# Design review: a minibinder against an archaeal CopG domain protein

The target is a ribbon-helix-helix CopG domain-containing protein from Archaea, possibly one domain of the full protein.

Target sequence: MITISARIDKEIAEEIERIVKKKGVDRSAVIRELLKIGIQEFKLREALELVRERRITVWKAAEIAGLSYREMLEKFREHNVPFPITEEELARELEEISSE

Starting binder, 67 residues: MSDLVKALFALLDLVRYIKDNAEELSEEEIKPLFKEVADFALSILSDEEDIEVFFKKFKRFYKEFVQ

Structure prediction before any mutation:
């Protein structure tokens, strides 16, 4: 476990204190959870962009985001990321495999 | 996009993922991924002909990576 120091806006600090009071959990635990959620969202956005650019598979994107394949497809729909293959492209890929 | 196309894409995409990460993935790690694809396909395919098409391709890839 390591210590990281950062200055934060007053409004963010006030929101953290509200969560601490509401949940009855120490401040450090609240901050760790919020950072975890933020990091997960950051990874999701990065994975979505990489798939849109066709640089990684959907399976790799799901791994990066920590989601199942089905959950990852739902994220594509939610973020309006087009499905990364057309029916024509799929037919071509399957034809190549069959010729082996 | 038809449900068969979605199922076949999930399978093909998995194959690409396995090939891209072949040095990092063991058979024990690959088997659950194939199970997830099969479960996904069965959750969306209702036509018996579509199911037969999917599993013909599935079995071919499964033998390639899990033997």
């Amino acid at each position: 476990m390591i210590t990281i120091s950062a200055r934060i806006d007053k409004e963010i600090a006030e929101e953290i204190e509200r969560i601490v009071k509401k949940k009855g959990v120490d401040r450090s635990a609240v901050i760790r959870e919020l950072l975890k959620i933020g990091i997960q969202e950051f990874k999701l956005r990065e994975a979505l962009e990489l798939v849109r650019e066709r640089r990684i598979t959907v399976w790799k994107a799901a791994e990066i985001a920590g989601l199942s394949y089905r959950e990852m497809l739902e994220k594509f729909r939610e973020h309006n990321v087009p499905f990364p293959i057309t029916e024509e492209e799929l037919a071509r890929e399957l034809e190549e495999i069959s010729s082996e | 996009m038809s449900d068969l196309v979605k199922a076949l894409f999930a399978l093909l995409d998995l194959v690409r993922y396995i090939k891209d990460n072949a040095e990092e993935l063991s058979e024990e790690e690959i088997k659950p991924l194939f199970k997830e694809v099969a479960d996904f396909a069965l959750s969306i395919l209702s036509d018996e002909e579509d199911i037969e098409v999917f599993f013909k391709k599935f079995k071919r890839f499964y033998k390639e990576f899990v033997q």

The target site spans helices and loops: Thr57 to Glu63, a patch around Tyr69, Arg70 and Leu73, and a mixed hydrophobic and acidic stretch from Phe83 to Glu100. All structures and binding effects here are computed predictions, with no experimental measurement behind them. Every substitution is in the binder and is made on the current lead, the best design so far.

## 1. p.Leu12Val and p.Phe40Met

Introducing p.Leu12Val and p.Phe40Met sharply decreases predicted affinity. In the starting binder, Leu12 on helix 1 rests against target Leu90, and Phe40 on helix 2 against target Tyr69 and Leu73. The variant has no reliable modelled placement, so its contacts cannot explain the loss. The starting design stays.

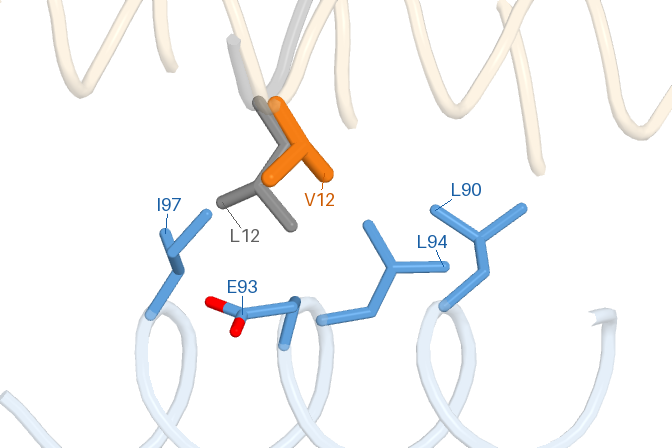
p.Leu12Val near target Leu90, Glu93, Leu94 and Ile97, with the old side chain gray, the new one orange and target residues blue. Here and below, any dashes link polar atoms that lie close in one sampled model; the discussion ignores those that don't recur across predictions.

## 2. p.Asn21Asp and p.Phe40Tyr

Engineered into the current lead, p.Asn21Asp and p.Phe40Tyr tighten predicted binding. On helix 1, Asn21 only grazes target Lys60, whereas Asp21 sits against it and hydrogen-bonds to the backbone and side chain of target Thr57. Tyr40 keeps the contacts with target Tyr69 and Leu73. A carboxylate accepting hydrogen bonds beside a lysine plausibly helps, although neither substitution is isolated. Both are carried forward.

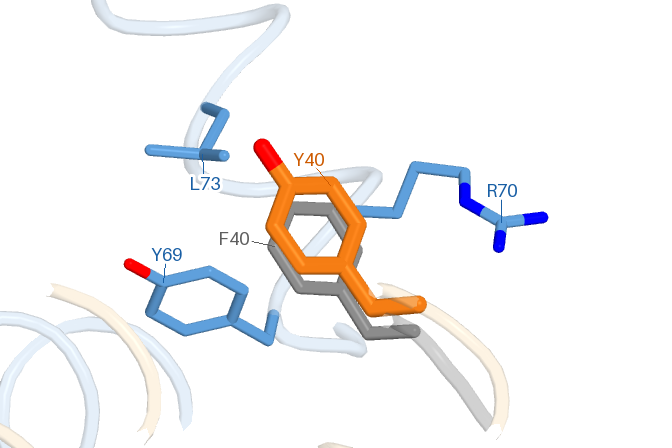
p.Phe40Tyr beside target Tyr69, Arg70 and Leu73.

## 3. p.Phe9Val and p.Val15Lys

The pairing of p.Phe9Val and p.Val15Lys seems to hurt modelled binding. On helix 1, Phe9 touches target Val58, Phe83, Pro84 and Ile85; Val9 gives up Val58 and Pro84 and picks up Leu90. Lys15 loses valine's contact with target Ile97, and binder Val5 leaves target Glu87. Reduced nonpolar packing may be responsible, but either substitution could carry the cost. Neither is kept.

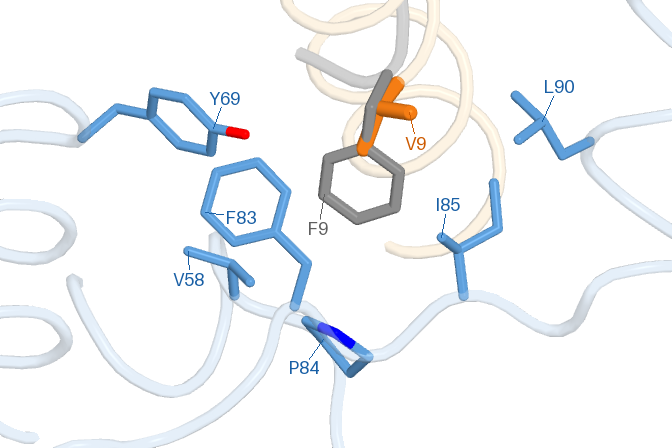
p.Phe9Val among target Val58, Phe83, Pro84, Ile85 and Leu90.

## 4. p.Leu12Ser and p.Leu14Lys

Together, p.Leu12Ser and p.Leu14Lys are expected to leave affinity about intact. Binder Leu12 now lies against target Leu90, Glu93, Leu94 and Ile97, while Ser12 only brushes Leu90 and Glu93. Lys14, like leucine, leans on target Trp59, probably through its aliphatic stem. Helix 2 also sheds contacts with target Trp59, Tyr69 and Leu73. The contacts do not explain this tolerance, and the current lead stands.

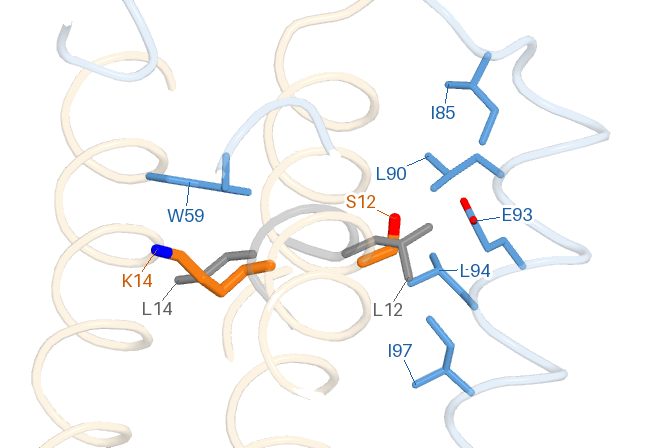
p.Leu12Ser and p.Leu14Lys with target Trp59, Leu90, Glu93, Leu94 and Ile97.

## 5. p.Leu12Asn and p.Asp39Trp

Judged against the current lead, p.Leu12Asn with p.Asp39Trp confers diminished predicted binding. Asn12 trades leucine's packing for a hydrogen bond to target Glu93, and binder Arg16 gains contact with target Thr57. Position 39 on helix 2 only skims target Arg70 with either side chain. Since serine is tolerated at 12 in variant 4, lost leucine packing alone is an unconvincing explanation. The pair is dropped.

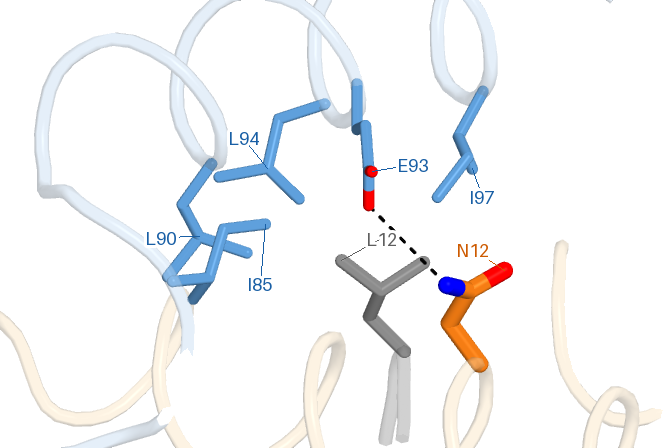
p.Leu12Asn facing target Ile85, Leu90, Glu93, Leu94 and Ile97.

## 6. p.Met1Ser and p.Val15Phe

Consider p.Met1Ser and p.Val15Phe: they hardly change predicted binding. Serine at the binder's N-terminus loses methionine's contact with target Phe83, while Phe15 meets target Ile97 as valine does. The terminal contact appears dispensable, and the larger ring finds no new partner. Neither is adopted.

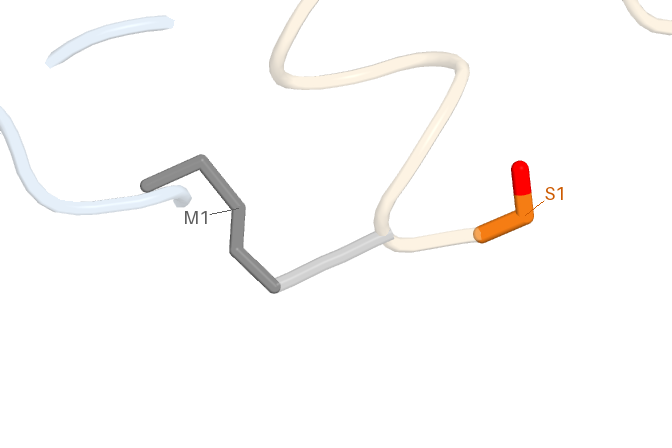
p.Met1Ser, with the old binder laid onto the new pose and no target residue close enough to draw.

## 7. p.Phe9Leu and p.Asp13Glu

Introducing p.Phe9Leu and p.Asp13Glu greatly decreases computed affinity. In the current lead, Phe9 occupies the target patch around Phe83, and Asp13 on helix 1 hydrogen-bonds to the backbone of target Val58 and Trp59. Such bonds demand precise reach, which glutamate's extra methylene could spoil. That remains an inference, as the variant yields no trustworthy complex. It is set aside.

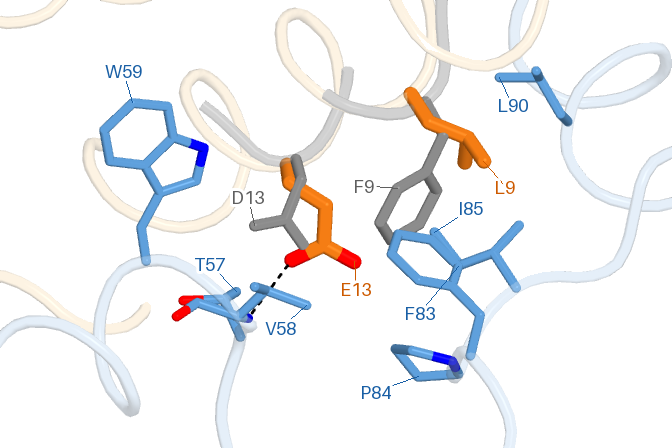
p.Asp13Glu and p.Phe9Leu with target Thr57, Val58, Trp59, Phe83 and Ile85.

## 8. p.Met1Ile and p.Arg16His

Engineered into the current lead, p.Met1Ile and p.Arg16His roughly preserve predicted binding. Ile1 retains contact with target Phe83. On helix 1, Arg16 forms a salt bridge with target Glu93 and touches Ile97; His16 offers just a hydrogen bond to Glu93, which may be an adequate replacement. The current lead is unchanged.

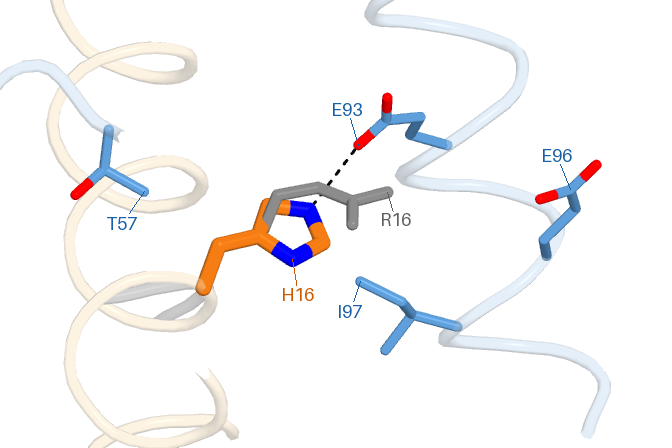
p.Arg16His near target Thr57, Glu93, Glu96 and Ile97.

## 9. p.Arg16Lys and p.Asp21Phe

Combining p.Arg16Lys and p.Asp21Phe seems to hurt predicted binding. Despite its charge, Lys16 loses the bridge to target Glu93 and scarcely reaches Thr57. Phe21 rests on target Lys60, but its ring cannot reproduce aspartate's hydrogen bonds to Thr57. Either polar loss could account for the decline, and both substitutions are discarded.

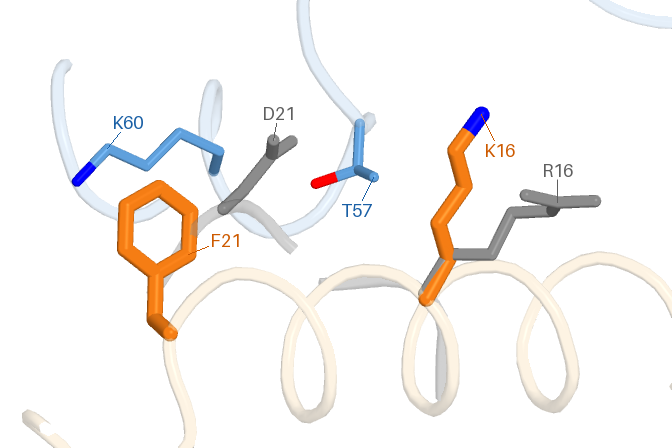
p.Asp21Phe and p.Arg16Lys by target Thr57 and Lys60, with the old binder laid onto the new pose.

## 10. p.Val5Tyr and p.Ala10Trp

In the binder, p.Val5Tyr and p.Ala10Trp are expected to lower affinity substantially. Both lie on helix 1. Tyr5 keeps valine's target partners, Glu87 and Leu90. Trp10 retains alanine's backbone hydrogen bond to target Trp59 and its contact with Tyr69, and adds Val58 and Leu73. These contacts do not explain the drop, though the extra bulk may crowd a close-fitting interface. Neither is retained.

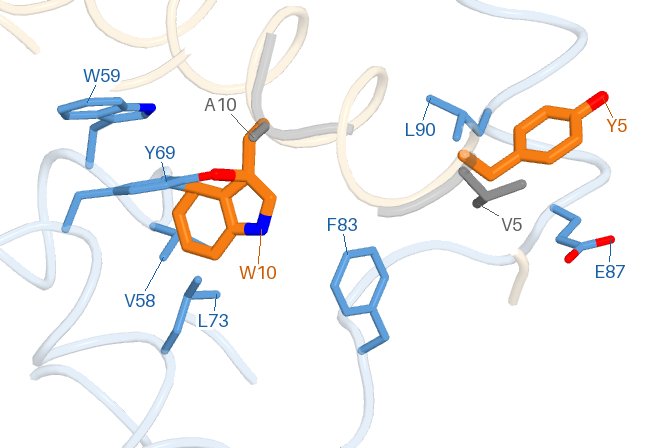
p.Ala10Trp and p.Val5Tyr against target Val58, Trp59, Tyr69, Leu73, Glu87 and Leu90.

## 11. p.Arg16Lys and p.Glu36His

Judged against the current lead, p.Arg16Lys with p.Glu36His confers far weaker predicted binding. Glu36 on helix 2 ordinarily lies against target Trp59 and hydrogen-bonds to the Tyr69 backbone. Disturbing this along with the bridge from binder Arg16 to target Glu93 might loosen both helices, but the variant's placement is too uncertain to tell. The current lead remains.

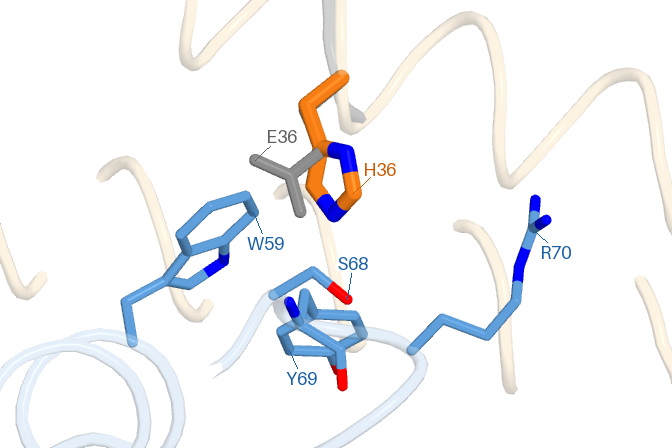
p.Glu36His near target Trp59, Ser68, Tyr69 and Arg70, with the variant laid onto the earlier design's pose.

## 12. p.Met1Ser and p.Arg60Ser

Take p.Met1Ser and p.Arg60Ser: modelled binding stays about the same. Ser1 again lets go of target Phe83, and Ser60 on helix 3 loses arginine's hydrogen bond to target Ser98. Binder Leu12 also slips off target Leu90. These contacts seem to contribute little here, and the variant is not carried forward.

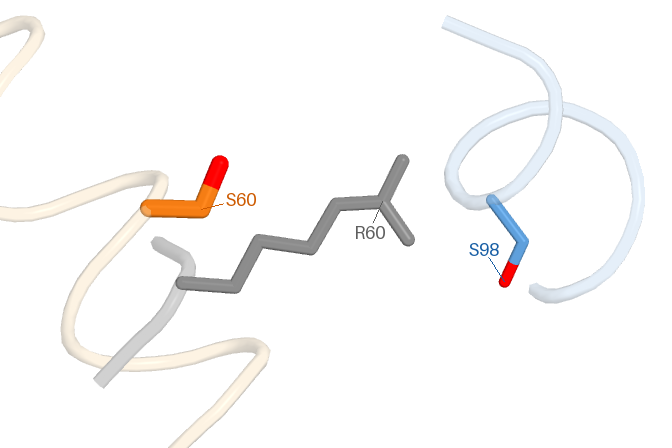
p.Arg60Ser beside target Ser98.

## 13. p.Phe9Leu and p.Ser43Asp

Introducing p.Phe9Leu and p.Ser43Asp increases predicted affinity. On helix 2, Asp43 turns serine's hydrogen bond with target Arg70 into a salt bridge, a natural match of charges. Leu9 keeps target Phe83 and Ile85, exchanging Val58 and Pro84 for Leu90. Nearby, binder Leu8, Leu12 and Asp13 gain target Leu90, Ile85 and Phe83, respectively, while binder Met1 loses its contact and Ala10 its backbone hydrogen bond.

Both substitutions enter the current lead, and the credit cannot be divided. Leucine's acceptability here points to p.Asp13Glu as the likelier problem in variant 7.

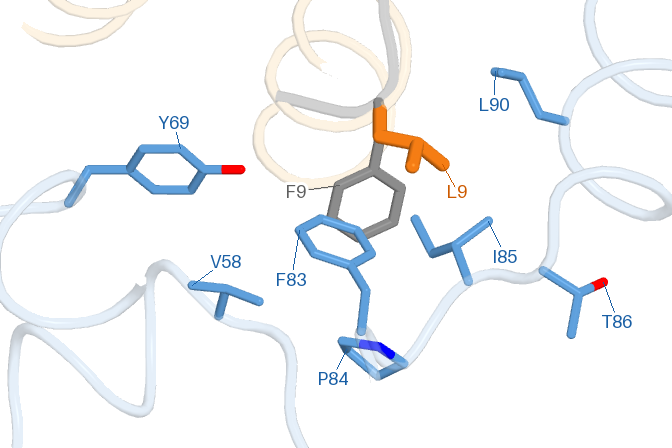
p.Phe9Leu among target Val58, Phe83, Pro84, Ile85 and Leu90.

## 14. p.Leu8Phe and p.Arg60Tyr

Engineered into the current lead, p.Leu8Phe and p.Arg60Tyr essentially preserve computed binding. Phe8 on helix 1 covers target Leu90 and Leu94, as leucine does. Tyr60 settles against target Ile97, where arginine only grazes Ile97 and Glu100. These nonpolar surfaces apparently accept aromatic rings without rewarding them, and neither substitution is kept.

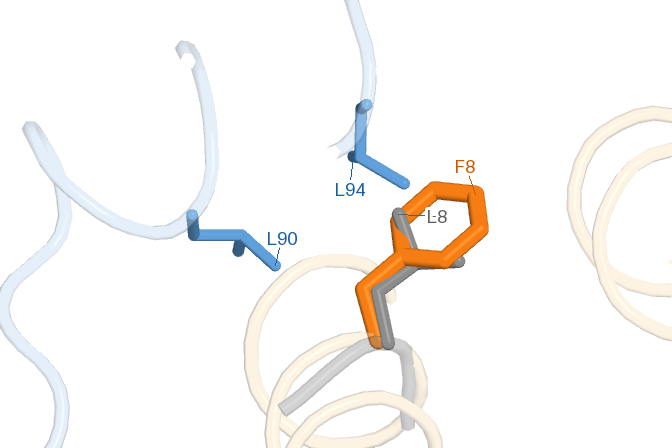
p.Leu8Phe against target Leu90 and Leu94.

## 15. p.Val37Ala and p.Lys57Ala

The combination of p.Val37Ala and p.Lys57Ala seems to help predicted binding. On helix 2, the smaller Ala37 still touches target Trp59; on helix 3, Ala57 gives up lysine's contacts with target Leu94 and Ile97. Binder Ala10 regains its backbone hydrogen bond to Trp59, and binder Tyr40 loses a contact with target Arg70. Less bulk may let Trp59 seat better, though the two effects are not separated. Both are carried forward.

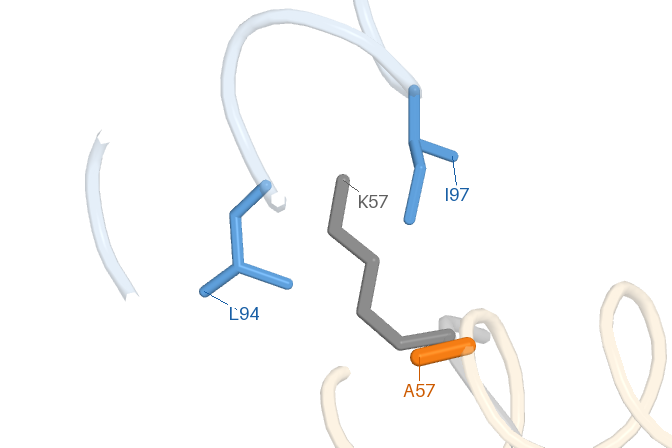
p.Lys57Ala near target Leu94 and Ile97.

## 16. p.Tyr17Lys and p.Asp21Ala

Together, p.Tyr17Lys and p.Asp21Ala are expected to lower affinity severely. Tyr17 on helix 1 lies across target Thr57, Trp59 and Lys60 and hydrogen-bonds to Glu63. Lysine removes that ring and may bring a repelling charge near Lys60, while Ala21 lacks the carboxylate that engages Thr57. No dependable pose emerges to confirm this reading, and the current lead stands.

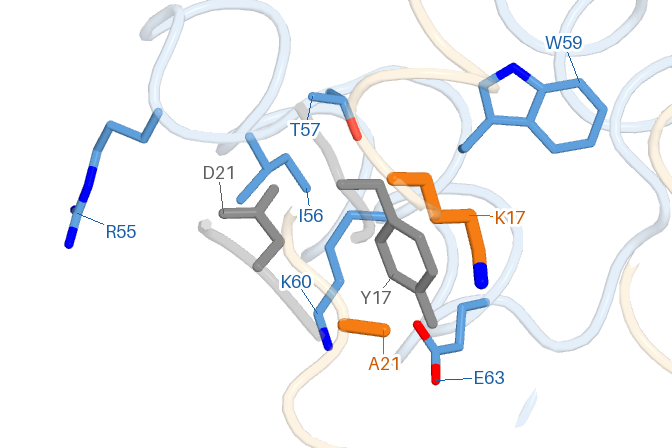
p.Tyr17Lys and p.Asp21Ala with target Thr57, Trp59, Lys60 and Glu63.

## Overall assessment

The best design is variant 15, carrying p.Phe9Leu, p.Asn21Asp, p.Val37Ala, p.Phe40Tyr, p.Ser43Asp and p.Lys57Ala. It is predicted to bind far better than the start, with a confidently modelled interface.

Final sequence: MSDLVKALLALLDLVRYIKDDAEELSEEEIKPLFKEAADYALDILSDEEDIEVFFKAFKRFYKEFVQ

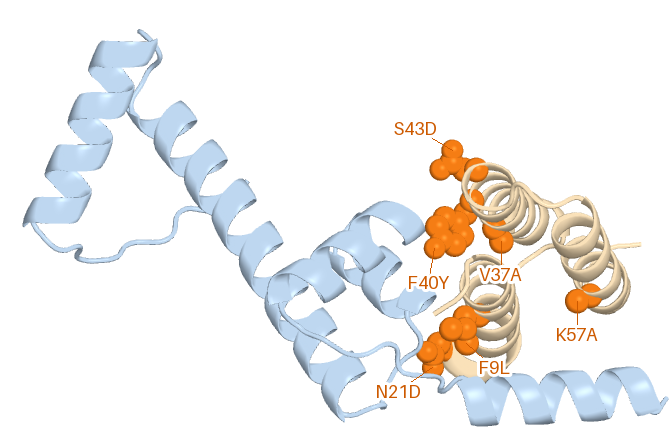
The final complex, with the target pale blue, the binder pale orange and side chains that differ from the start as orange spheres.

The predictions favor a binder that surrounds target Trp59 and hydrogen-bonds to the nearby backbone. Binder Asp13, Asp21 and Glu36 supply the carboxylates, Tyr17 an aromatic face, and Ala10 and Ala37 the room. They also favor binder Leu9 on the target's Phe83, Ile85 and Leu90 patch, Tyr40 against target Tyr69 and Leu73, Asp43 opposite target Arg70, and arginine or histidine at 16 to reach target Glu93. Binder positions 1, 8, 14 and 60 appear more permissive, while 12 gives mixed results.

Because all substitutions come in pairs, advice on any single position is an inference. With that limit, the predictions argue against large aromatics at binder positions 5 and 10, a longer acid at 13, lysine at 15 or 16, and removing the hydrogen-bonding groups of Tyr17, Asp21 or Glu36.